The target is an archaeal ASCH domain-containing protein: MVRATPLFMVKKEVFEWIKTGQKTIELRKGKAKAGDHAVFQCGRSILRGEIISKNEGMLSTLLRNLDFKEVIPSANSIEEAIAYIRKLYGTPDGTFTAYRFSLAR

The starting binder is a nanobody, numbered sequentially along its chain: EVQLVESGGGQVETGGSLRLSCQASGSTISDYTTAWFRQRPGKEREFVATINRLNGATTYGSSVKGRFTISRDNAKSTVYLQMNSLKPEDTAVYYCYAVRGGAVSWGQGTQVTVSS

Predicted starting complex, target first:
Amino acid sequence: MVRATPLFMVKKEVFEWIKTGQKTIELRKGKAKAGDHAVFQCGRSILRGEIISKNEGMLSTLLRNLDFKEVIPSANSIEEAIAYIRKLYGTPDGTFTAYRFSLAR
Amino acid sequence: EVQLVESGGGQVETGGSLRLSCQASGSTISDYTTAWFRQRPGKEREFVATINRLNGATTYGSSVKGRFTISRDNAKSTVYLQMNSLKPEDTAVYYCYAVRGGAVSWGQGTQVTVSS
């Protein structure tokens, strides 16, 4: 079976949150991708992480069951976190996957 | 395949401390990303803490940050959870967890009960 390593393109603000340890959960639209590692990329810079867990669900359900600051550190409420995500994806309908990760240099 | 056995659970008063241990066998613990999860009464299992296998960096769930500390002793193949300033809402079964290459192992769990 081919081993997959999810690649997450992120903007600079998000990359810095991952780099500094403020962000430890990545939300992505769709079902969980295979693989036990994640790569976060911003331009030519990369960070690697080990995936601890994957949880699928509707966005609002996932955010109620998580610490939303681990996803969007700048948010001060779940509503602000949803607004940030909606700005990225437009309408946040359908299944999302929450990837909890531990940064590996 | 790694096998995980938790110990150190028990009853403790609010404000007290406990240290949980997770002994790994069958494989070298340092090859795994390891973590603690817990399941509170009537709740889904939730993330507590993880320690990065390569650089030792730690991450905590929001409800335990600042009170709990995960650590690892690779020579003893043991992962620890130091729990300080315990509250009644910390009452749960605590599970040790290890993952490598998508393969997951769970311990049997150890009960922690925090009384008023």

All structures and effects on binding described here are computed, not measured.

Problem: Is the T33N variant predicted to out-bind the starting design?

Solution: Yes, and it becomes the running best. In CDR1, N33 hydrogen-bonds to target E50 and packs against target I52, as threonine did. The pose shifts and binder S62 gains a hydrogen bond to target D67, so the benefit may come from repositioning.

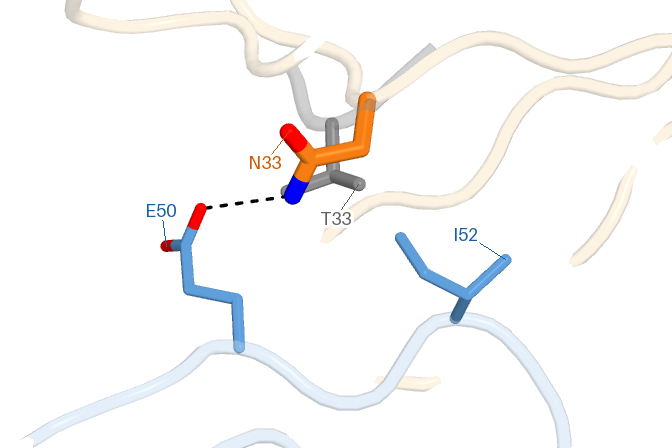
T33N beside target E50 and I52, with the old side chain gray, the new one orange and target residues blue. In every panel, a dashed line is a polar contact in that particular model; the text follows the consensus of the predictions, so the two can differ.

Problem: What verdict would you give R53H for predicted binding?

Solution: Strongly unfavourable. R53, in CDR2, forms a salt bridge with target E50, and with histidine no reliable pose emerges. Histidine is shorter and mostly uncharged, but that alone does not establish the cause.

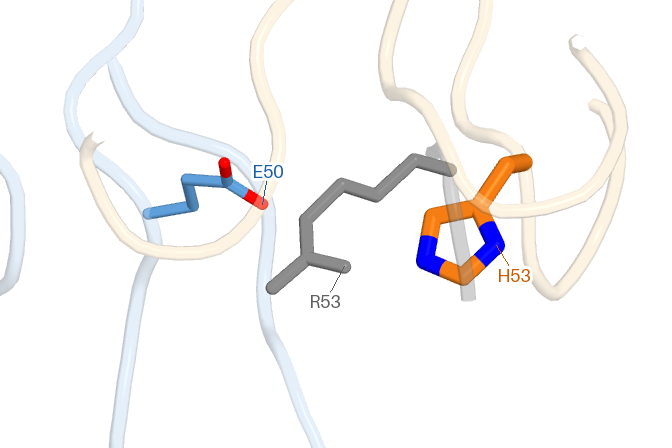
R53H with target E50.

Problem: Does the R53P variant lose or gain predicted affinity relative to the running best?

Solution: It gains, and is carried forward. Proline gives up the salt bridge and makes no stable contact, so that bridge is evidently dispensable. In the shifted pose, binder N33 trades its hydrogen bond to target E50 for one to target S102, and packs against E50 instead of target I52. Binder F37 gains packing on I52, while binder T59 leaves target T24. Proline may restrain CDR2 in a useful shape, which histidine cannot do.

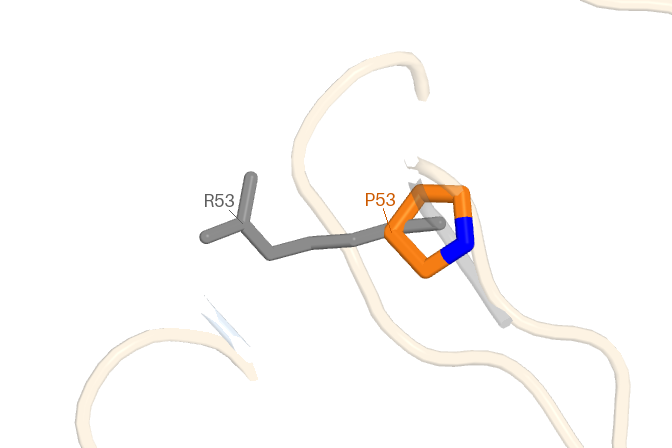
R53P, with the old binder laid onto the new pose and no target residue near enough to draw.

Problem: Does Y97F+G101T clear the bar of matching the running best in predicted binding?

Solution: No, it falls short. Both mutations lie in CDR3. F97 still packs against target I52 but lacks the hydroxyl that bonded to the target I51 backbone. T101 keeps glycine's backbone hydrogen bond to target E50; binder G102 loses its bond to E50 and binder N33 gains one. The missing hydroxyl is a plausible cost, though neither mutation is tested alone.

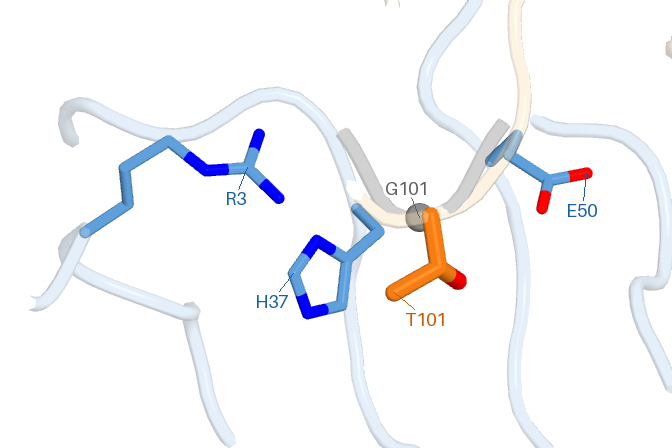
G101T with target R3, H37 and E50.

Problem: Would N52D be a gain or a loss for modelled binding?

Solution: A large loss, with no dependable pose. N52, in CDR2, hydrogen-bonds to target S102 and the target L103 backbone. Aspartate is similar in size, but cannot donate a side-chain hydrogen bond and brings negative charge near target E50. Either could explain the result.

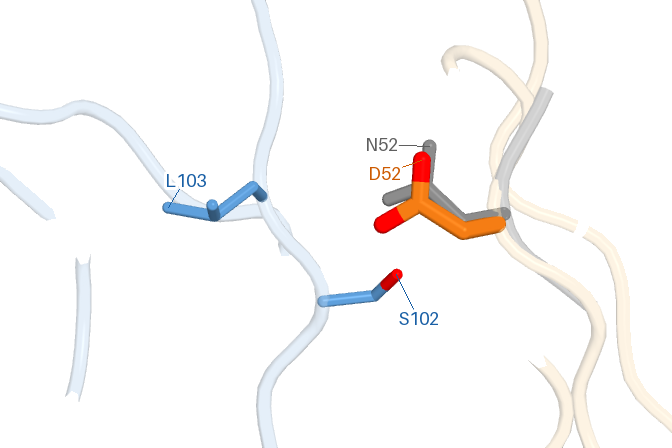
N52D laid onto the earlier design's pose, with target S102 and L103.

Problem: Does L54N+Y97V push the expected affinity up or down?

Solution: Far down, and the pose becomes uncertain. L54, in CDR2, packs against target A104 and R105, while binder Y97 engages target I51 and I52. Asparagine is more polar than leucine, and valine lacks tyrosine's ring and hydroxyl. Their separate costs are unknown.

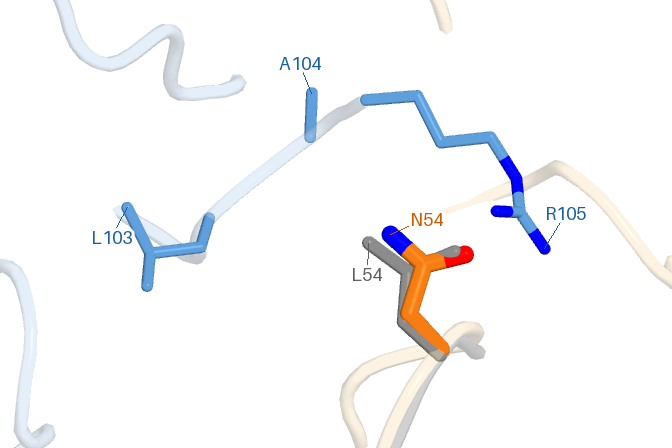
L54N laid onto the earlier design's pose, with target L103, A104 and R105.

Problem: Can the N52Y variant out-bind the running best in the prediction?

Solution: No, it falls far short, without a credible pose. A bulky ring probably cannot fit where the compact amide bonds to target S102 and L103. Together with aspartate, this suggests that both size and polar chemistry matter here.

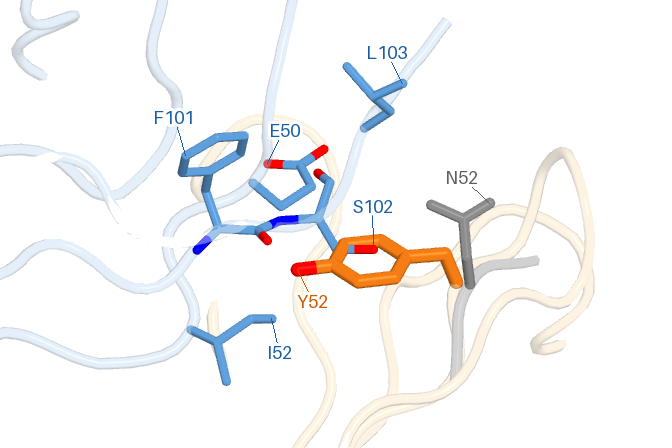
N52Y laid onto the earlier design's pose, with target E50, I52, F101, S102 and L103.

Problem: How would you judge V104M for computed binding?

Solution: Very unfavourable. V104, in CDR3, packs against target D36, whereas methionine only grazes it. A short, branched side chain seems to sit better here than a long, flexible one.

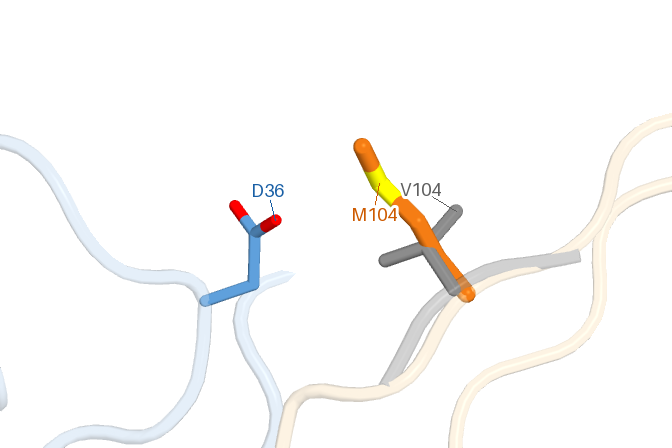
V104M with target D36.

Problem: Is the G101Q variant expected to lose or gain affinity?

Solution: It loses a great deal. Like glycine, glutamine hydrogen-bonds to target E50 through its backbone, and its side chain adds no contact. The contacts do not explain so large a drop.

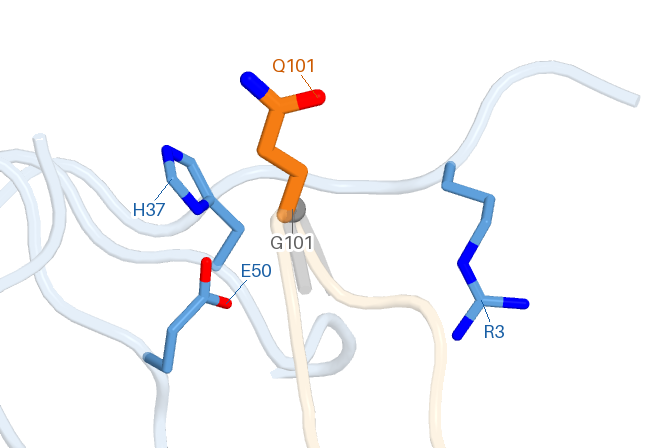
G101Q with target R3, H37 and E50.

Problem: Is the V99H variant predicted to be at least as good as the running best?

Solution: No, it is far worse and has no trustworthy pose. V99, in CDR3, packs against target E50. The larger, polar histidine may crowd a spot beside the neighbouring CDR3 backbone bonds to E50.

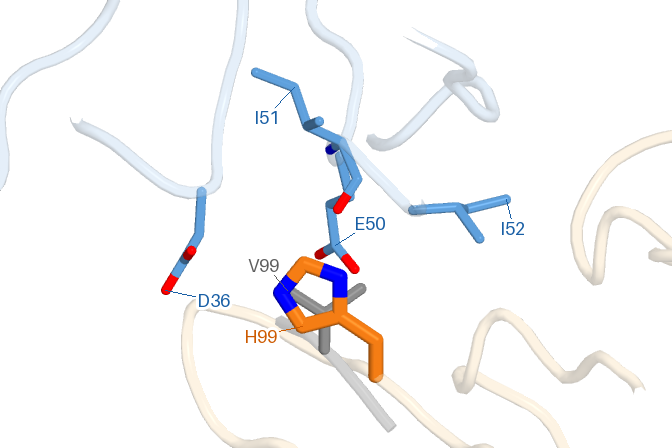
V99H with target D36, E50, I51 and I52.

Problem: Would G102E be a predicted gain or loss for binding?

Solution: A heavy loss, leaving the pose unresolved. G102, in CDR3, hydrogen-bonds through its backbone to target E50. Any side chain might disturb that geometry, and glutamate could also be repelled by target D36 and E50.

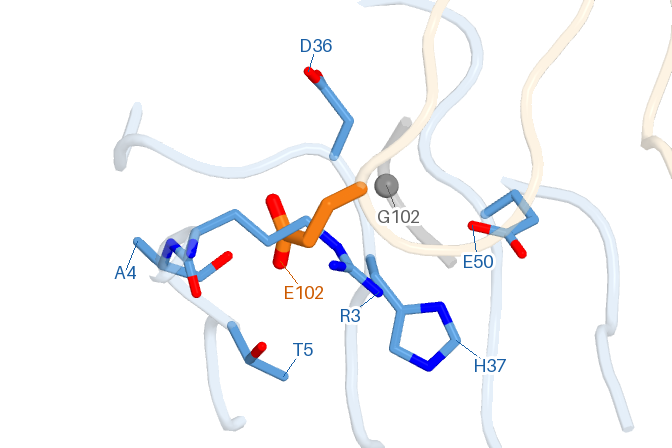
G102E laid onto the earlier design's pose, with target R3, D36, H37 and E50.

Problem: Which way does T59M+G102N move the modelled affinity?

Solution: Sharply down, with no convincing pose. T59, in CDR2, only brushes target T24, E70 and R100, while binder G102 bonds to target E50. Replacing the glycine is the likelier cause, given G102E, but methionine may contribute.

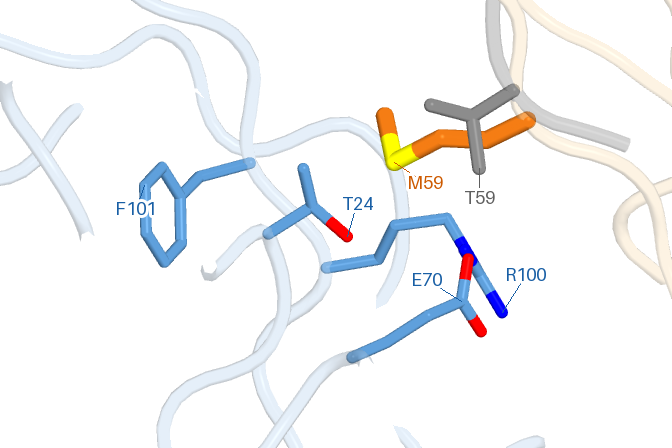
T59M with target T24, E70, R100 and F101.

Problem: Should we expect the S30R+G101Y variant to out-bind the running best?

Solution: Yes, and it takes over as the running best. Position 30, in CDR1, makes no lasting contact as serine or arginine. Binder Y101 keeps the backbone bond to target E50 and adds packing against target H37. A flat ring may exploit a surface that threonine and glutamine could not, although the contribution of S30R cannot be separated out.

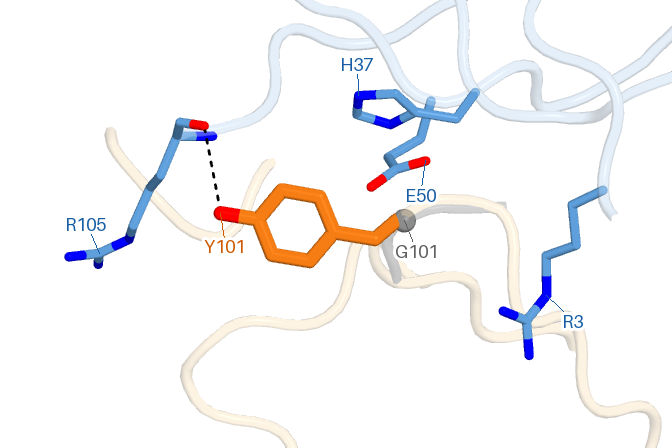
G101Y with target R3, H37, E50 and R105.

Problem: What is your verdict on R100H for predicted binding?

Solution: Favourable, and it is kept. At this CDR3 position, arginine and histidine alike hardly reach target E50. The neighbouring binder Y101, however, gains packing against target R48 and A104, so histidine may help indirectly by letting that ring settle.

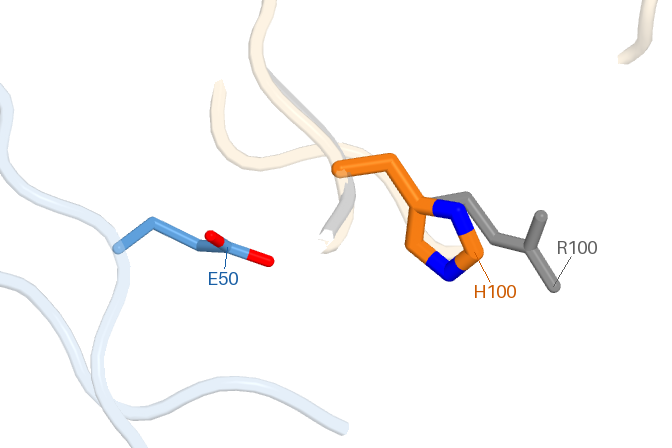
R100H with target E50.

Problem: Does the G102Y variant lose or gain computed affinity against the running best?

Solution: It loses heavily. Tyrosine packs against target R3 and hydrogen-bonds to target T5, but the backbone bond to target E50 disappears. The pose shifts, taking binder Y97 off target I51 and I52, and binder Y101 off target R48. Every replacement tried at 102 fares badly, suggesting that the loop needs glycine's small size or backbone freedom.

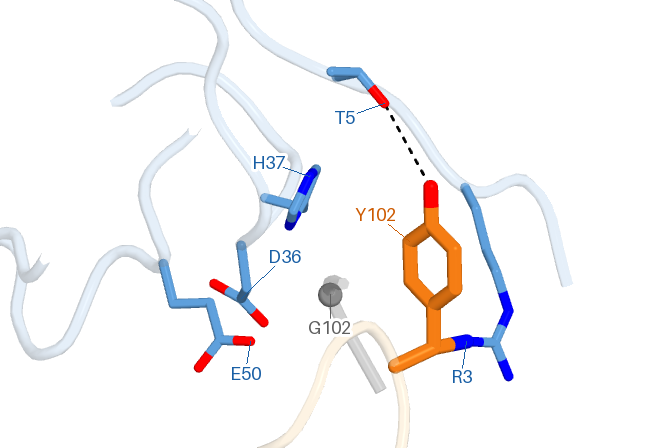
G102Y with target R3, T5, D36, H37 and E50.

Problem: Does the A57I variant at least match the running best in predicted binding?

Solution: Yes, it roughly matches it, but is not adopted. In CDR2, alanine has no consistent contact, while isoleucine reaches target G21. Binder T59 gains packing on target T24 and a hydrogen bond to target R100, and binder L54 picks up target A104 as binder Y101 loses it. These changes seem to bring no net benefit.

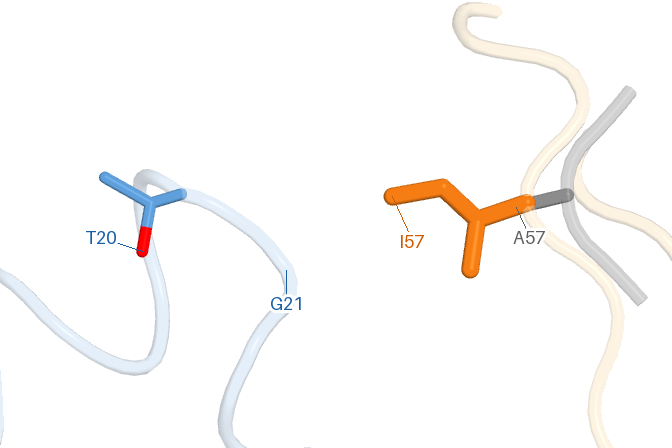
A57I with target T20 and G21.

Problem: Is N52S+A103D a gain or a loss for expected binding?

Solution: A loss. Binder S52 still bonds to the target L103 backbone, but now uses its own backbone to reach target S102. In CDR3, A103 skims target R3, and aspartate forms no stable contact despite its opposite charge. Binder N33, T50 and L54 gain contacts with target S102, I52 and L103 respectively, but binder F37 leaves target S53 and binder Y97 leaves target I51 and I52. Those losses may dominate, and either mutation could be responsible.

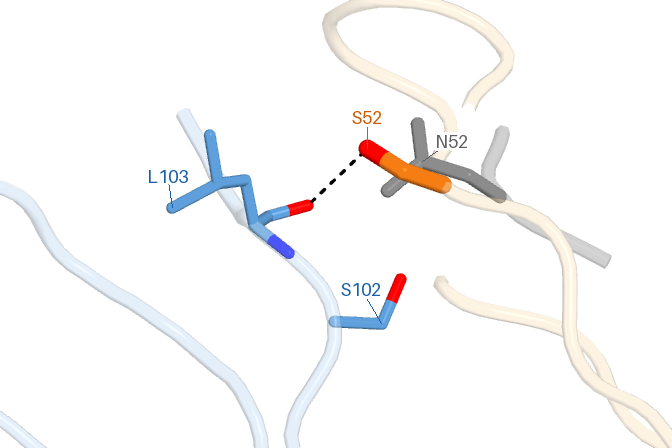
N52S with target S102 and L103.

Problem: Does T50V push the predicted affinity up or down?

Solution: Neither, it seems, so the running best stands. In CDR2, threonine makes only glancing contact with target I52, while valine packs against it. Swapping a hydroxyl for a methyl suits that hydrophobic neighbour but makes no clear difference.

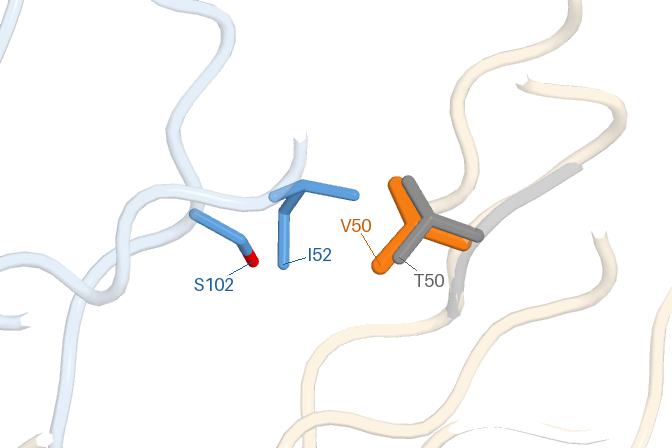
T50V with target I52 and S102.

The best design overall carries S30R+T33N+R53P+R100H+G101Y and is predicted to bind far better than the start, with a confidently modelled interface: EVQLVESGGGQVETGGSLRLSCQASGSTIRDYNTAWFRQRPGKEREFVATINPLNGATTYGSSVKGRFTISRDNAKSTVYLQMNSLKPEDTAVYYCYAVHYGAVSWGQGTQVTVSS

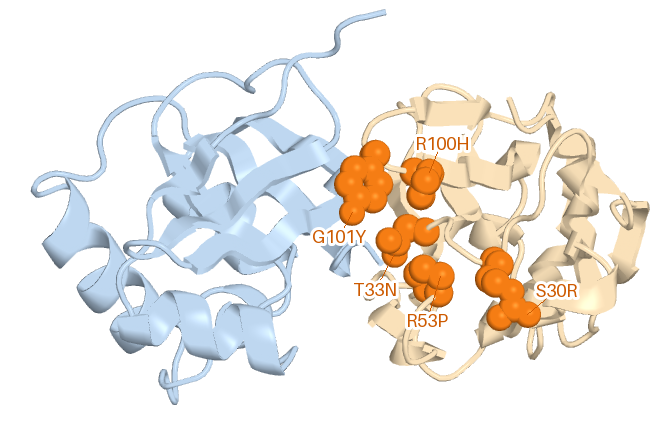
The whole final complex, with the target pale blue, the binder pale orange and side chains that differ from the start as orange spheres.

The predictions favor a binder that grips the target strand from E50 to S53. Binder F37, F47 and Y97 pack aromatic rings against target I52, and the Y97 hydroxyl bonds to the target I51 backbone. Target E50 receives backbone hydrogen bonds from binder Y101 and G102 and packing from binder V99. Glycine is preferred at 102, compact valines at 99 and 104, and apparently a ring at 101, where tyrosine covers target H37, R48 and A104. Histidine at 100 seems to support that ring.

At the target's C-terminal end, the predictions favor small, neutral amides at binder 33 and 52, bonding to target S102 and the L103 backbone. Target R105 is held by a salt bridge from binder D31, packing from binder L54 and a backbone bond from binder P53, where proline is preferred to arginine or histidine.

The changes to avoid, on these predictions, are a side chain at binder 102, negative charge or bulk at 52, histidine at 53 or 99, glutamine at 101 and methionine at 104. Extra hydrophobic contact at binder 50 or 57 is tolerated but brings no clear gain.